# Minibinder design against a Calanoida fatty-acid binding domain protein

The target was the cytosolic fatty-acid binding proteins domain-containing protein from Calanoida.

Target sequence (possibly one domain of the protein): MDDMVGVWQLRSRDNNFSDFLQCRGVSWFLRTLLTSSQPDMEYKLAADRGTFTKVTRSMFRTSEYTMPTEGEFCPLTTLSGVPEVGRITETSGGNVVLTMSYTDSGEDAATIIHRVEDGKLHVTLKCKDIVCRSVYDKKTDANG

Starting minibinder: SNETEEERNLREFEAALPKAQEKGVKHVEKEKGRKLSEAEKKRLKRAAAKEAYDAYAKLDATLQ

The two are predicted to dock like this:
């Protein structure tokens, strides 16, 4: 989790990102907008390590979401438009895994795997058989 | 430029919207195997814009 702290800029994303979004229930039009977006992501870890915050800066309104590092959470809104429950875990290998499940059925909705290696953030998005990989570069202090 | 972050985000979002609307029209035309009428295009673009502005305000970072 500590290695994720900082600001990251999207460098590359697999060409099947729209397929992942479709699997997640995102409309064709929102998929068009989202695939054209080049987000910066910022991750913050609370001093007591109890919460993990993601700030997304893109062409959309800047958003900030704080997640507990243990236990479940329920986002107020989801891309699918249906209720989901999330859980964040850190593996022994240093991966940070976000699991989303549908509240009503308990079925898996998505898995998002984060790994930091050589100053790059690797993000793997999984939905059913879809696996979409992205790479982010760590930004230096952008405000000189 | 004297823009705030919110003003820049909205400007960039609104600049991207027409291209996405045109891409959506072409996608539907390919799917249907025909050109859309001007009335059909207008309805599609209007619905798309409404959805896009709703998402602009409500998009949750945990899902990107």
């Amino acid at each position: 989790m500590d290695d994720m702290v900082g600001v990251w800029q999207l460098r590359s994303r697999d060409n099947n990102f729209s397929d992942f979004l479709q699997c997640r229930g995102v409309s064709w039009f929102l998929r068009t907008l989202l695939t054209s977006s080049q987000p910066d992501m910022e991750y913050k870890l609370a001093a007591d390590r109890g919460t993990f915050t993601k700030v997304t800066r893109s062409m959309f309104r800047t958003s900030e979401y704080t997640m507990p590092t243990e236990g479940e959470f329920c986002p107020l809104t989801t891309l699918s438009g249906v209720p989901e429950v999330g859980r964040i875990t850190e593996t022994s290998g240093g991966n940070v895994v976000l699991t989303m499940s549908y509240t009503d059925s308990g079925e898996d909705a998505a898995t998002i795997i984060h790994r930091v290696e050589d100053g790059k953030l690797h993000v793997t998005l999984k939905c059913k058989d879809i696996v979409c990989r992205s790479v982010y570069d760590k930004k230096t202090d952008a405000n000189g | 430029s004297n823009e705030t972050e919110e003003e820049r985000n909205l400007r960039e979002f609104e600049a991207a919207l027409p291209k996405a609307q045109e891409k959506g029209v072409k996608h539907v035309e390919k799917e249907k195997g025909r050109k859309l009428s001007e009335a059909e295009k207008k309805r599609l673009k209007r619905a798309a814009a409404k959805e896009a502005y709703d998402a602009y305000a409500k998009l949750d970072a945990t899902l990107q």

All structures and binding effects described here were computed, and none was measured.

Round 1. F13->V in the binder's first helix and A48->N in its second together gave weaker predicted binding than the starting design, which stayed the parent. Both positions kept their partners, V13 against target F60 and N48 against target F29. However, binder E6 lost its salt bridge to target R61, and binder N9 its hydrogen bonds to target T62 and the F60 backbone. A smaller side chain at 13 or a polar one at 48 may have suited these aromatic partners poorly.

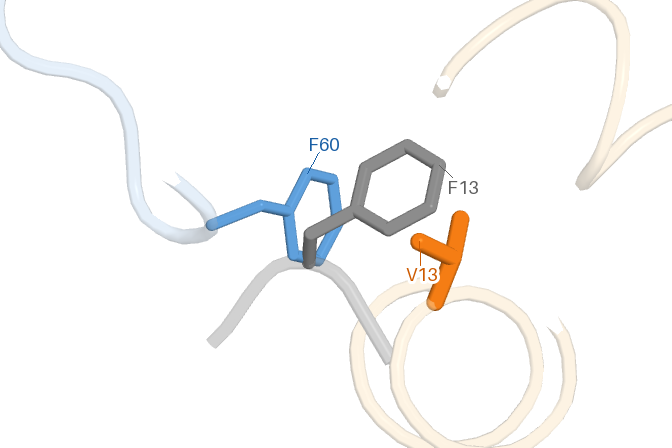
F13->V beside target F60, with the old binder laid onto the new pose, the old side chain in gray, the new one in orange and target residues in blue. Only one of the repeated predictions is pictured each time, with dashes for its possible hydrogen bonds; a bond that most other predictions lack is treated as absent in the text.

Round 2. E51->Y and A52->F, neighbors in the second helix, were expected to reduce affinity sharply and were dropped. In the parent, E51 hydrogen-bonded to target S27 and lay against L30, while A52 touched target F29. The mutant could not be placed reliably on the target, so its contacts were unknown. Two large rings may have crowded a close-fitting helix face.

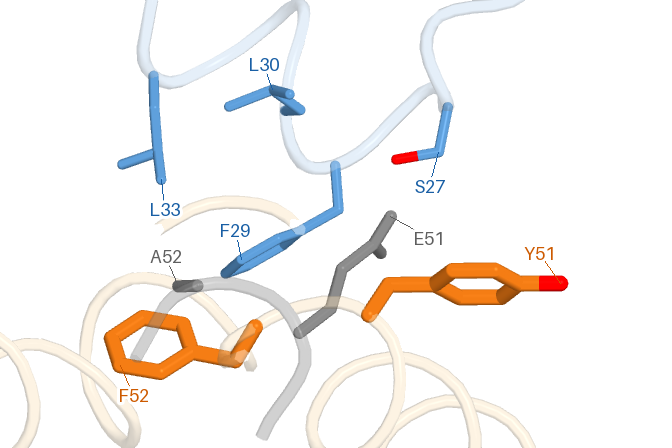
E51->Y and A52->F with target S27, F29, L30 and L33.

Round 3. With L59->Y and A61->G in the binder's C-terminal tail, predicted binding was stronger, and this design became the parent. L59 had reached only target F60, whereas Y59 also met L34 and L79. A61 had grazed target S63, while G61 made a backbone hydrogen bond to target K54. Binder L63 gained contact with target L21 and R24, though binder K58 lost its backbone bond to target T77. The ring probably filled hydrophobic space, and glycine may have let the tail settle, but neither was tested alone.

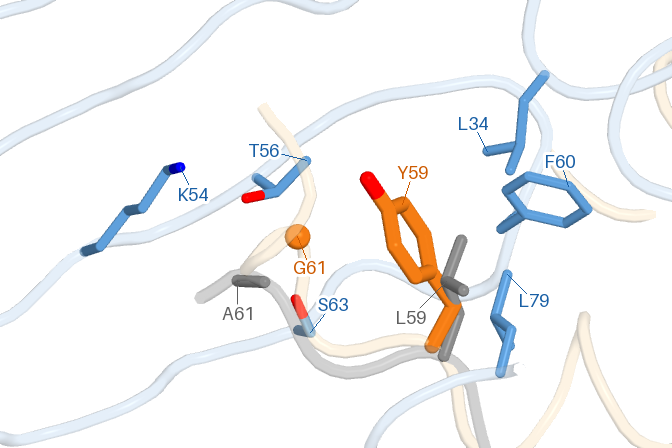
L59->Y and A61->G with target L34, K54, T56, F60, S63 and L79.

Round 4. E5->W and K23->R, both in the first helix, weakened predicted binding and were not kept. E5 had formed a salt bridge with target R57 and a hydrogen bond to T62; W5 merely rested against R57. K23 had brushed target W28 and T32, and R23 sat more firmly on T32. Binder N9 and F13 also gained contact with target M59. Losing the charge pair was a plausible cost, although R23 could have contributed.

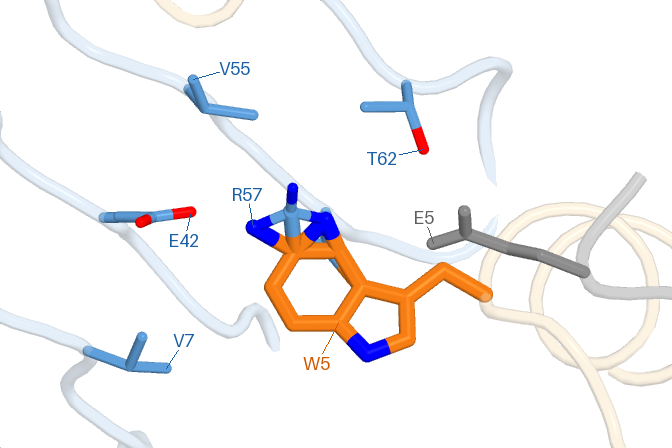
E5->W with target V7, E42, V55, R57 and T62.

Round 5. Combining K23->R with H27->Y, further along the first helix, was expected to reduce affinity, so the parent stood. H27 had both leaned on target W28 and hydrogen-bonded to it. Y27 kept the contact without the bond, and R23 only skimmed target T32. The missing bond might explain the result, but R23 was common to this round and the previous one and remained a suspect.

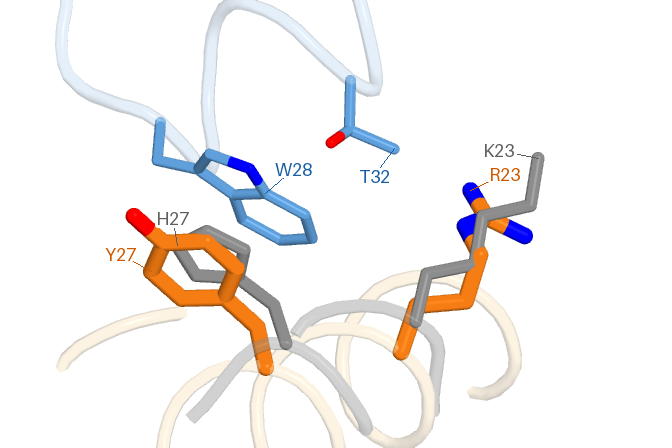
H27->Y and K23->R with target W28 and T32.

Round 6. The single tail mutation T62->S was expected to enhance affinity and was carried forward. Threonine had made only glancing contact with target T77 and I112, whereas serine nestled against target Y65 and L76. Binder Y59 gained a backbone hydrogen bond to target S63 and contact with T78, and binder D60 paired its backbone with that of target T77. Some contacts went, including the backbone bond between binder Y56 and target R61. Removing a methyl group apparently let the tail seat better in a confined space.

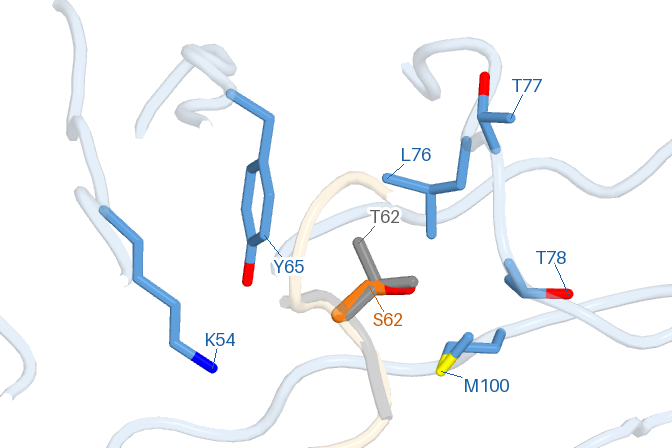
T62->S with target K54, Y65, L76, T77, T78 and M100.

Round 7. S37->T, in the loop between the binder's helices, left predicted binding essentially unchanged and was not adopted. Neither residue had a lasting contact with the target. Elsewhere, binder E6 and Y56 regained their bonds to target R61 while binder A57 lost its own, with no evident net effect.

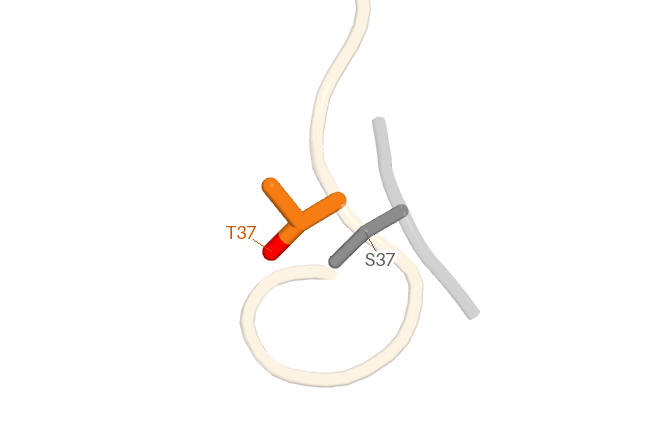
S37->T, with no target residue near enough to draw.

Round 8. Predicted binding was much weaker with A15->P in the first helix, and the mutation was discarded. Position 15 made no steady target contact before or after. Yet binder E5 lost its links to target R57 and T62, and binder N9 its bond to the target F60 backbone. New contacts from binder Y56 and Q64 did not compensate. Proline lacks the amide hydrogen a helix needs, so it probably distorted this one and displaced its N-terminal end.

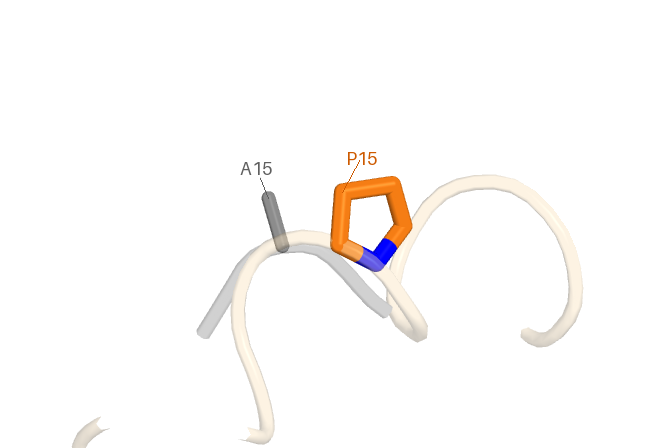
A15->P, with no target residue near enough to draw.

Round 9. N9->Q and H27->K in the first helix, with E51->W in the second, were expected to reduce affinity greatly, and the parent was retained. Q9 preserved the hydrogen bonds to target F60 and T62 and added contact with R61. K27, however, lost hold of target W28, and W51 gave up the bond to target S27 and hardly reached L30. Binder E5 also parted from target R57 and T62. Polar contacts were thus lost in several places, and no one mutation could be blamed.

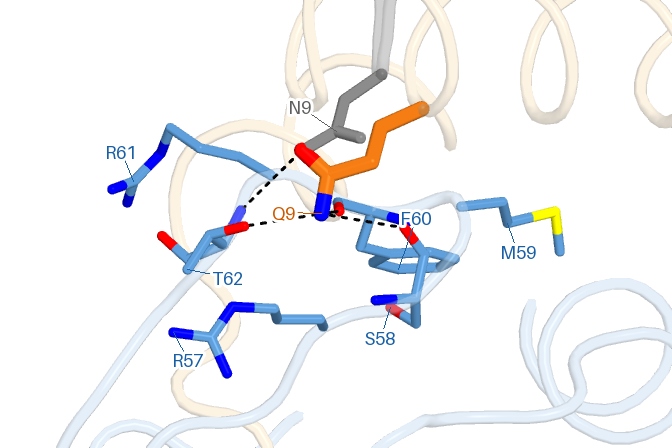
N9->Q with target R57, S58, M59, F60, R61 and T62.

Round 10. Q21->N in the first helix, A57->K in the second and S62->R in the tail made predicted binding far weaker, and none was kept. In the parent, Q21 touched target F29, the A57 backbone bonded to target R61, and S62 fitted against target Y65 and L76. The model gave no dependable placement for the mutant. Arginine may have been too large for a site that preferred serine to threonine, but the other mutations could also have mattered.

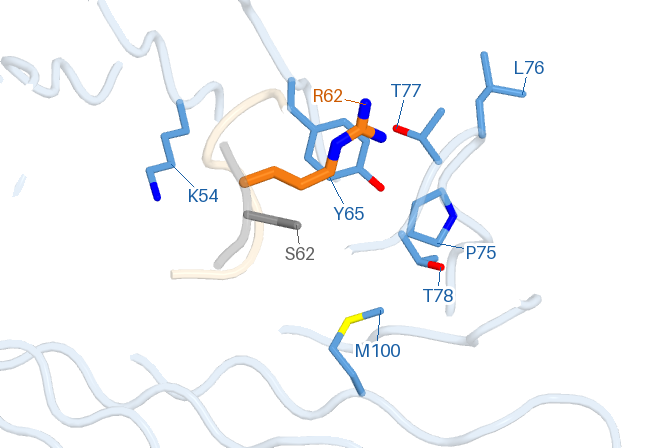
S62->R with target K54, Y65, P75, L76, T77, T78 and M100.

Round 11. A57->G in the second helix, with S62->Y and Q64->L in the tail, was expected to reduce affinity severely and was set aside. G57 kept the backbone bond to target R61. L64 met target F17 and made a backbone bond to K54, where Q64 had loosely touched many residues. Y62 lay against target P75 instead of Y65 and L76. Binder Y59 lost its bond to target S63, and binder N9 its bonds to target F60 and T62. This again suggested little room at position 62, though glycine could also have loosened the helix.

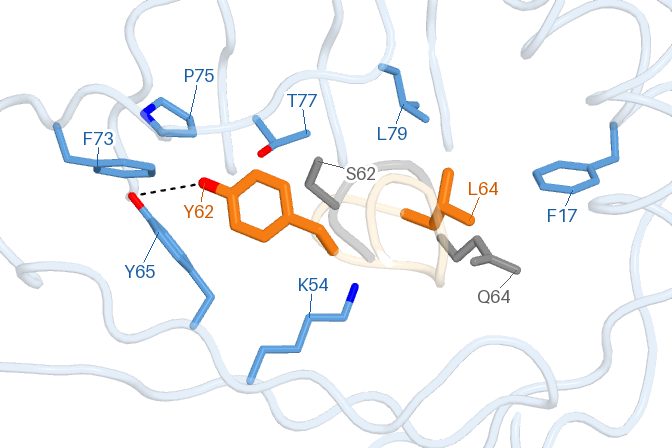
Q64->L and S62->Y with target F17, K54, Y65, F73, P75, T77 and L79.

Round 12. P18->K in the first helix made no appreciable difference to predicted binding, so the parent stayed. Neither side chain engaged the target, and the only contact lost was between binder L63 and target M100. Replacing this helical proline was not enough on its own to help.

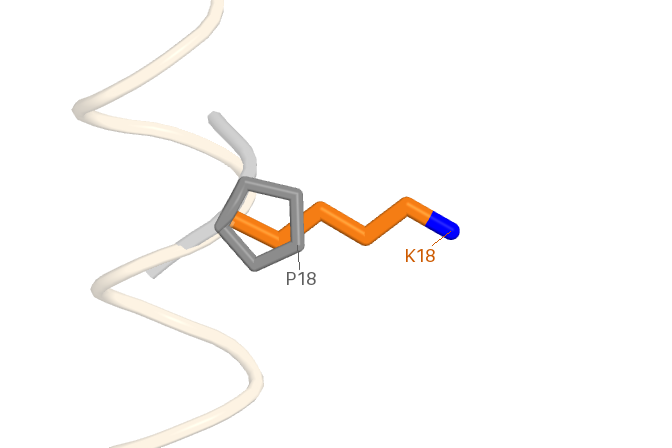
P18->K, with no target residue near enough to draw.

Round 13. When A15->P in the first helix was paired with S37->T in the connecting loop, predicted binding was much weaker, and both were dropped. Neither position contacted the target steadily. Binder A16, Y53 and Y56 found new contacts, but binder E5 and N9 lost the same bonds as in round 8. Since T37 alone had been neutral, the proline was the likely cause.

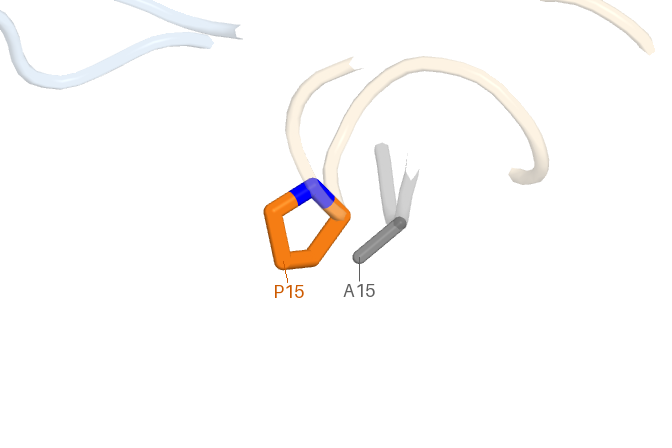
A15->P with the old binder laid onto the new pose and no target residue near enough to draw.

Round 14. E14->R together with P18->K, a turn apart in the first helix, was expected to enhance affinity, and the pair entered the parent. Neither position had a steady target contact before or after, so contacts did not explain the gain. K18 alone had been neutral, which pointed to R14 or the combination, perhaps acting through helix stability or overall charge.

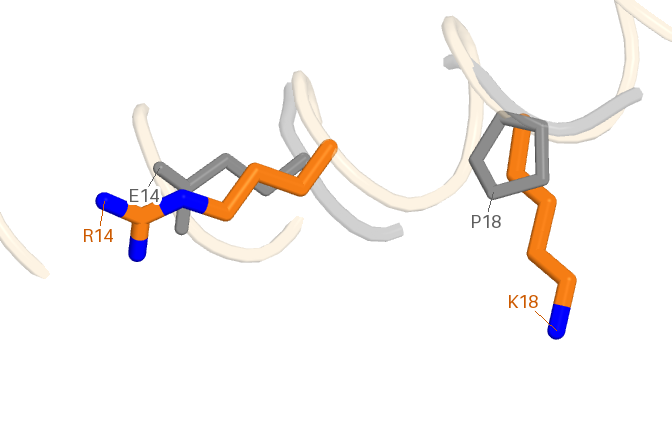
E14->R and P18->K, with no target residue near enough to draw.

Round 15. A48->M in the second helix and Q64->W at the C terminus gave far weaker predicted binding and were not retained. M48 stayed against target F29, as alanine had. W64 kept glutamine's contact with target F17 and added L21 and L125. Meanwhile, binder Q21 left target F29, and binder N9 traded its bonds to target F60 and T62 for one to the S58 backbone. The extra bulk at either site may have shifted the binder.

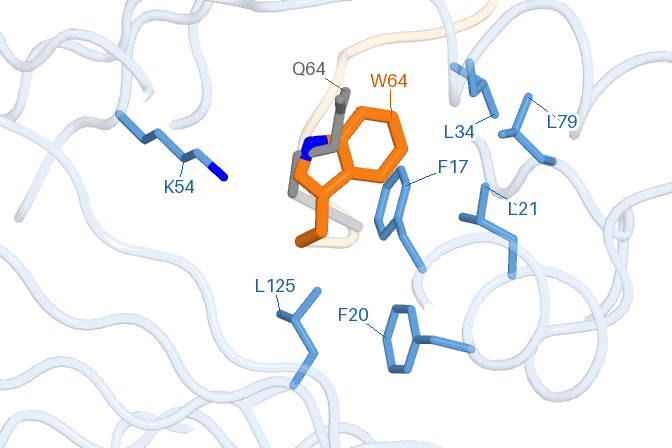
Q64->W with target F17, F20, L21, L34, K54, L79 and L125.

Round 16. G24->W in the first helix, S37->T in the loop and A52->G in the second helix strengthened predicted binding, and all were kept. G24 had scarcely reached target W28, whereas W24 lay against both W28 and F29. G52 only grazed target F29, L30 and L33, where alanine had rested on F29, and T37 remained out of contact. Binder F13 gained target L33 and M59, and binder Y56 also gained M59. Tryptophan plausibly covered an exposed aromatic patch while glycine made room nearby, but their effects were not separated.

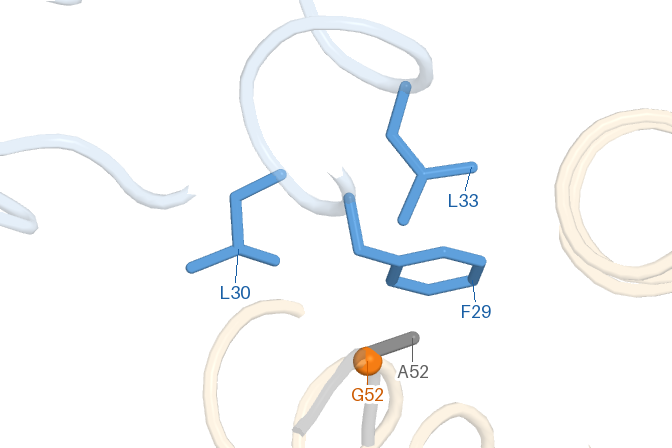
A52->G with target F29, L30 and L33.

The round 16 design was the best overall, with a confidently modelled interface and much stronger predicted binding than the start. It carried E14->R, P18->K, G24->W, S37->T, A52->G, L59->Y, A61->G and T62->S.

Final minibinder: SNETEEERNLREFRAALKKAQEKWVKHVEKEKGRKLTEAEKKRLKRAAAKEGYDAYAKYDGSLQ

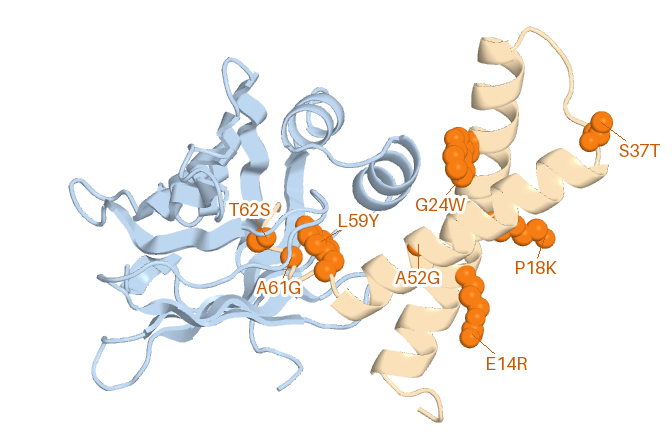
The whole final complex, with the target in pale blue, the binder in pale orange and side chains that differ from the start as orange spheres.

For this target, the predictions favored a helical face that covered its hydrophobic W28, F29, L30, L33, M59 and F60. The binder did this with aromatic side chains at 13, 24 and 56, leucine at 17, and small residues at 16, 20, 48, 52 and 55. Polar groups held the edges: acidic binder E5 and E6 paired with target R57 and R61, binder N9 bonded to the target F60 backbone, and binder E51 to target S27. Histidine at 27 was favored beside target W28.

In the tail, the predictions favored tyrosine at 59 among target L34, F60 and L79, glycine at 61 by target K54, and a small serine at 62 against target Y65 and L76. Binder L63 supplied hydrophobic contact with target F20 and L21, and binder D60 hydrogen-bonded to target S63 and T77.

The clearest thing to avoid was proline at binder position 15. Bulky residues at 48, 51, 52, 62 or 64, arginine at 23 and loss of the acid at 5 also accompanied weaker predicted binding, though each was tested only alongside other mutations.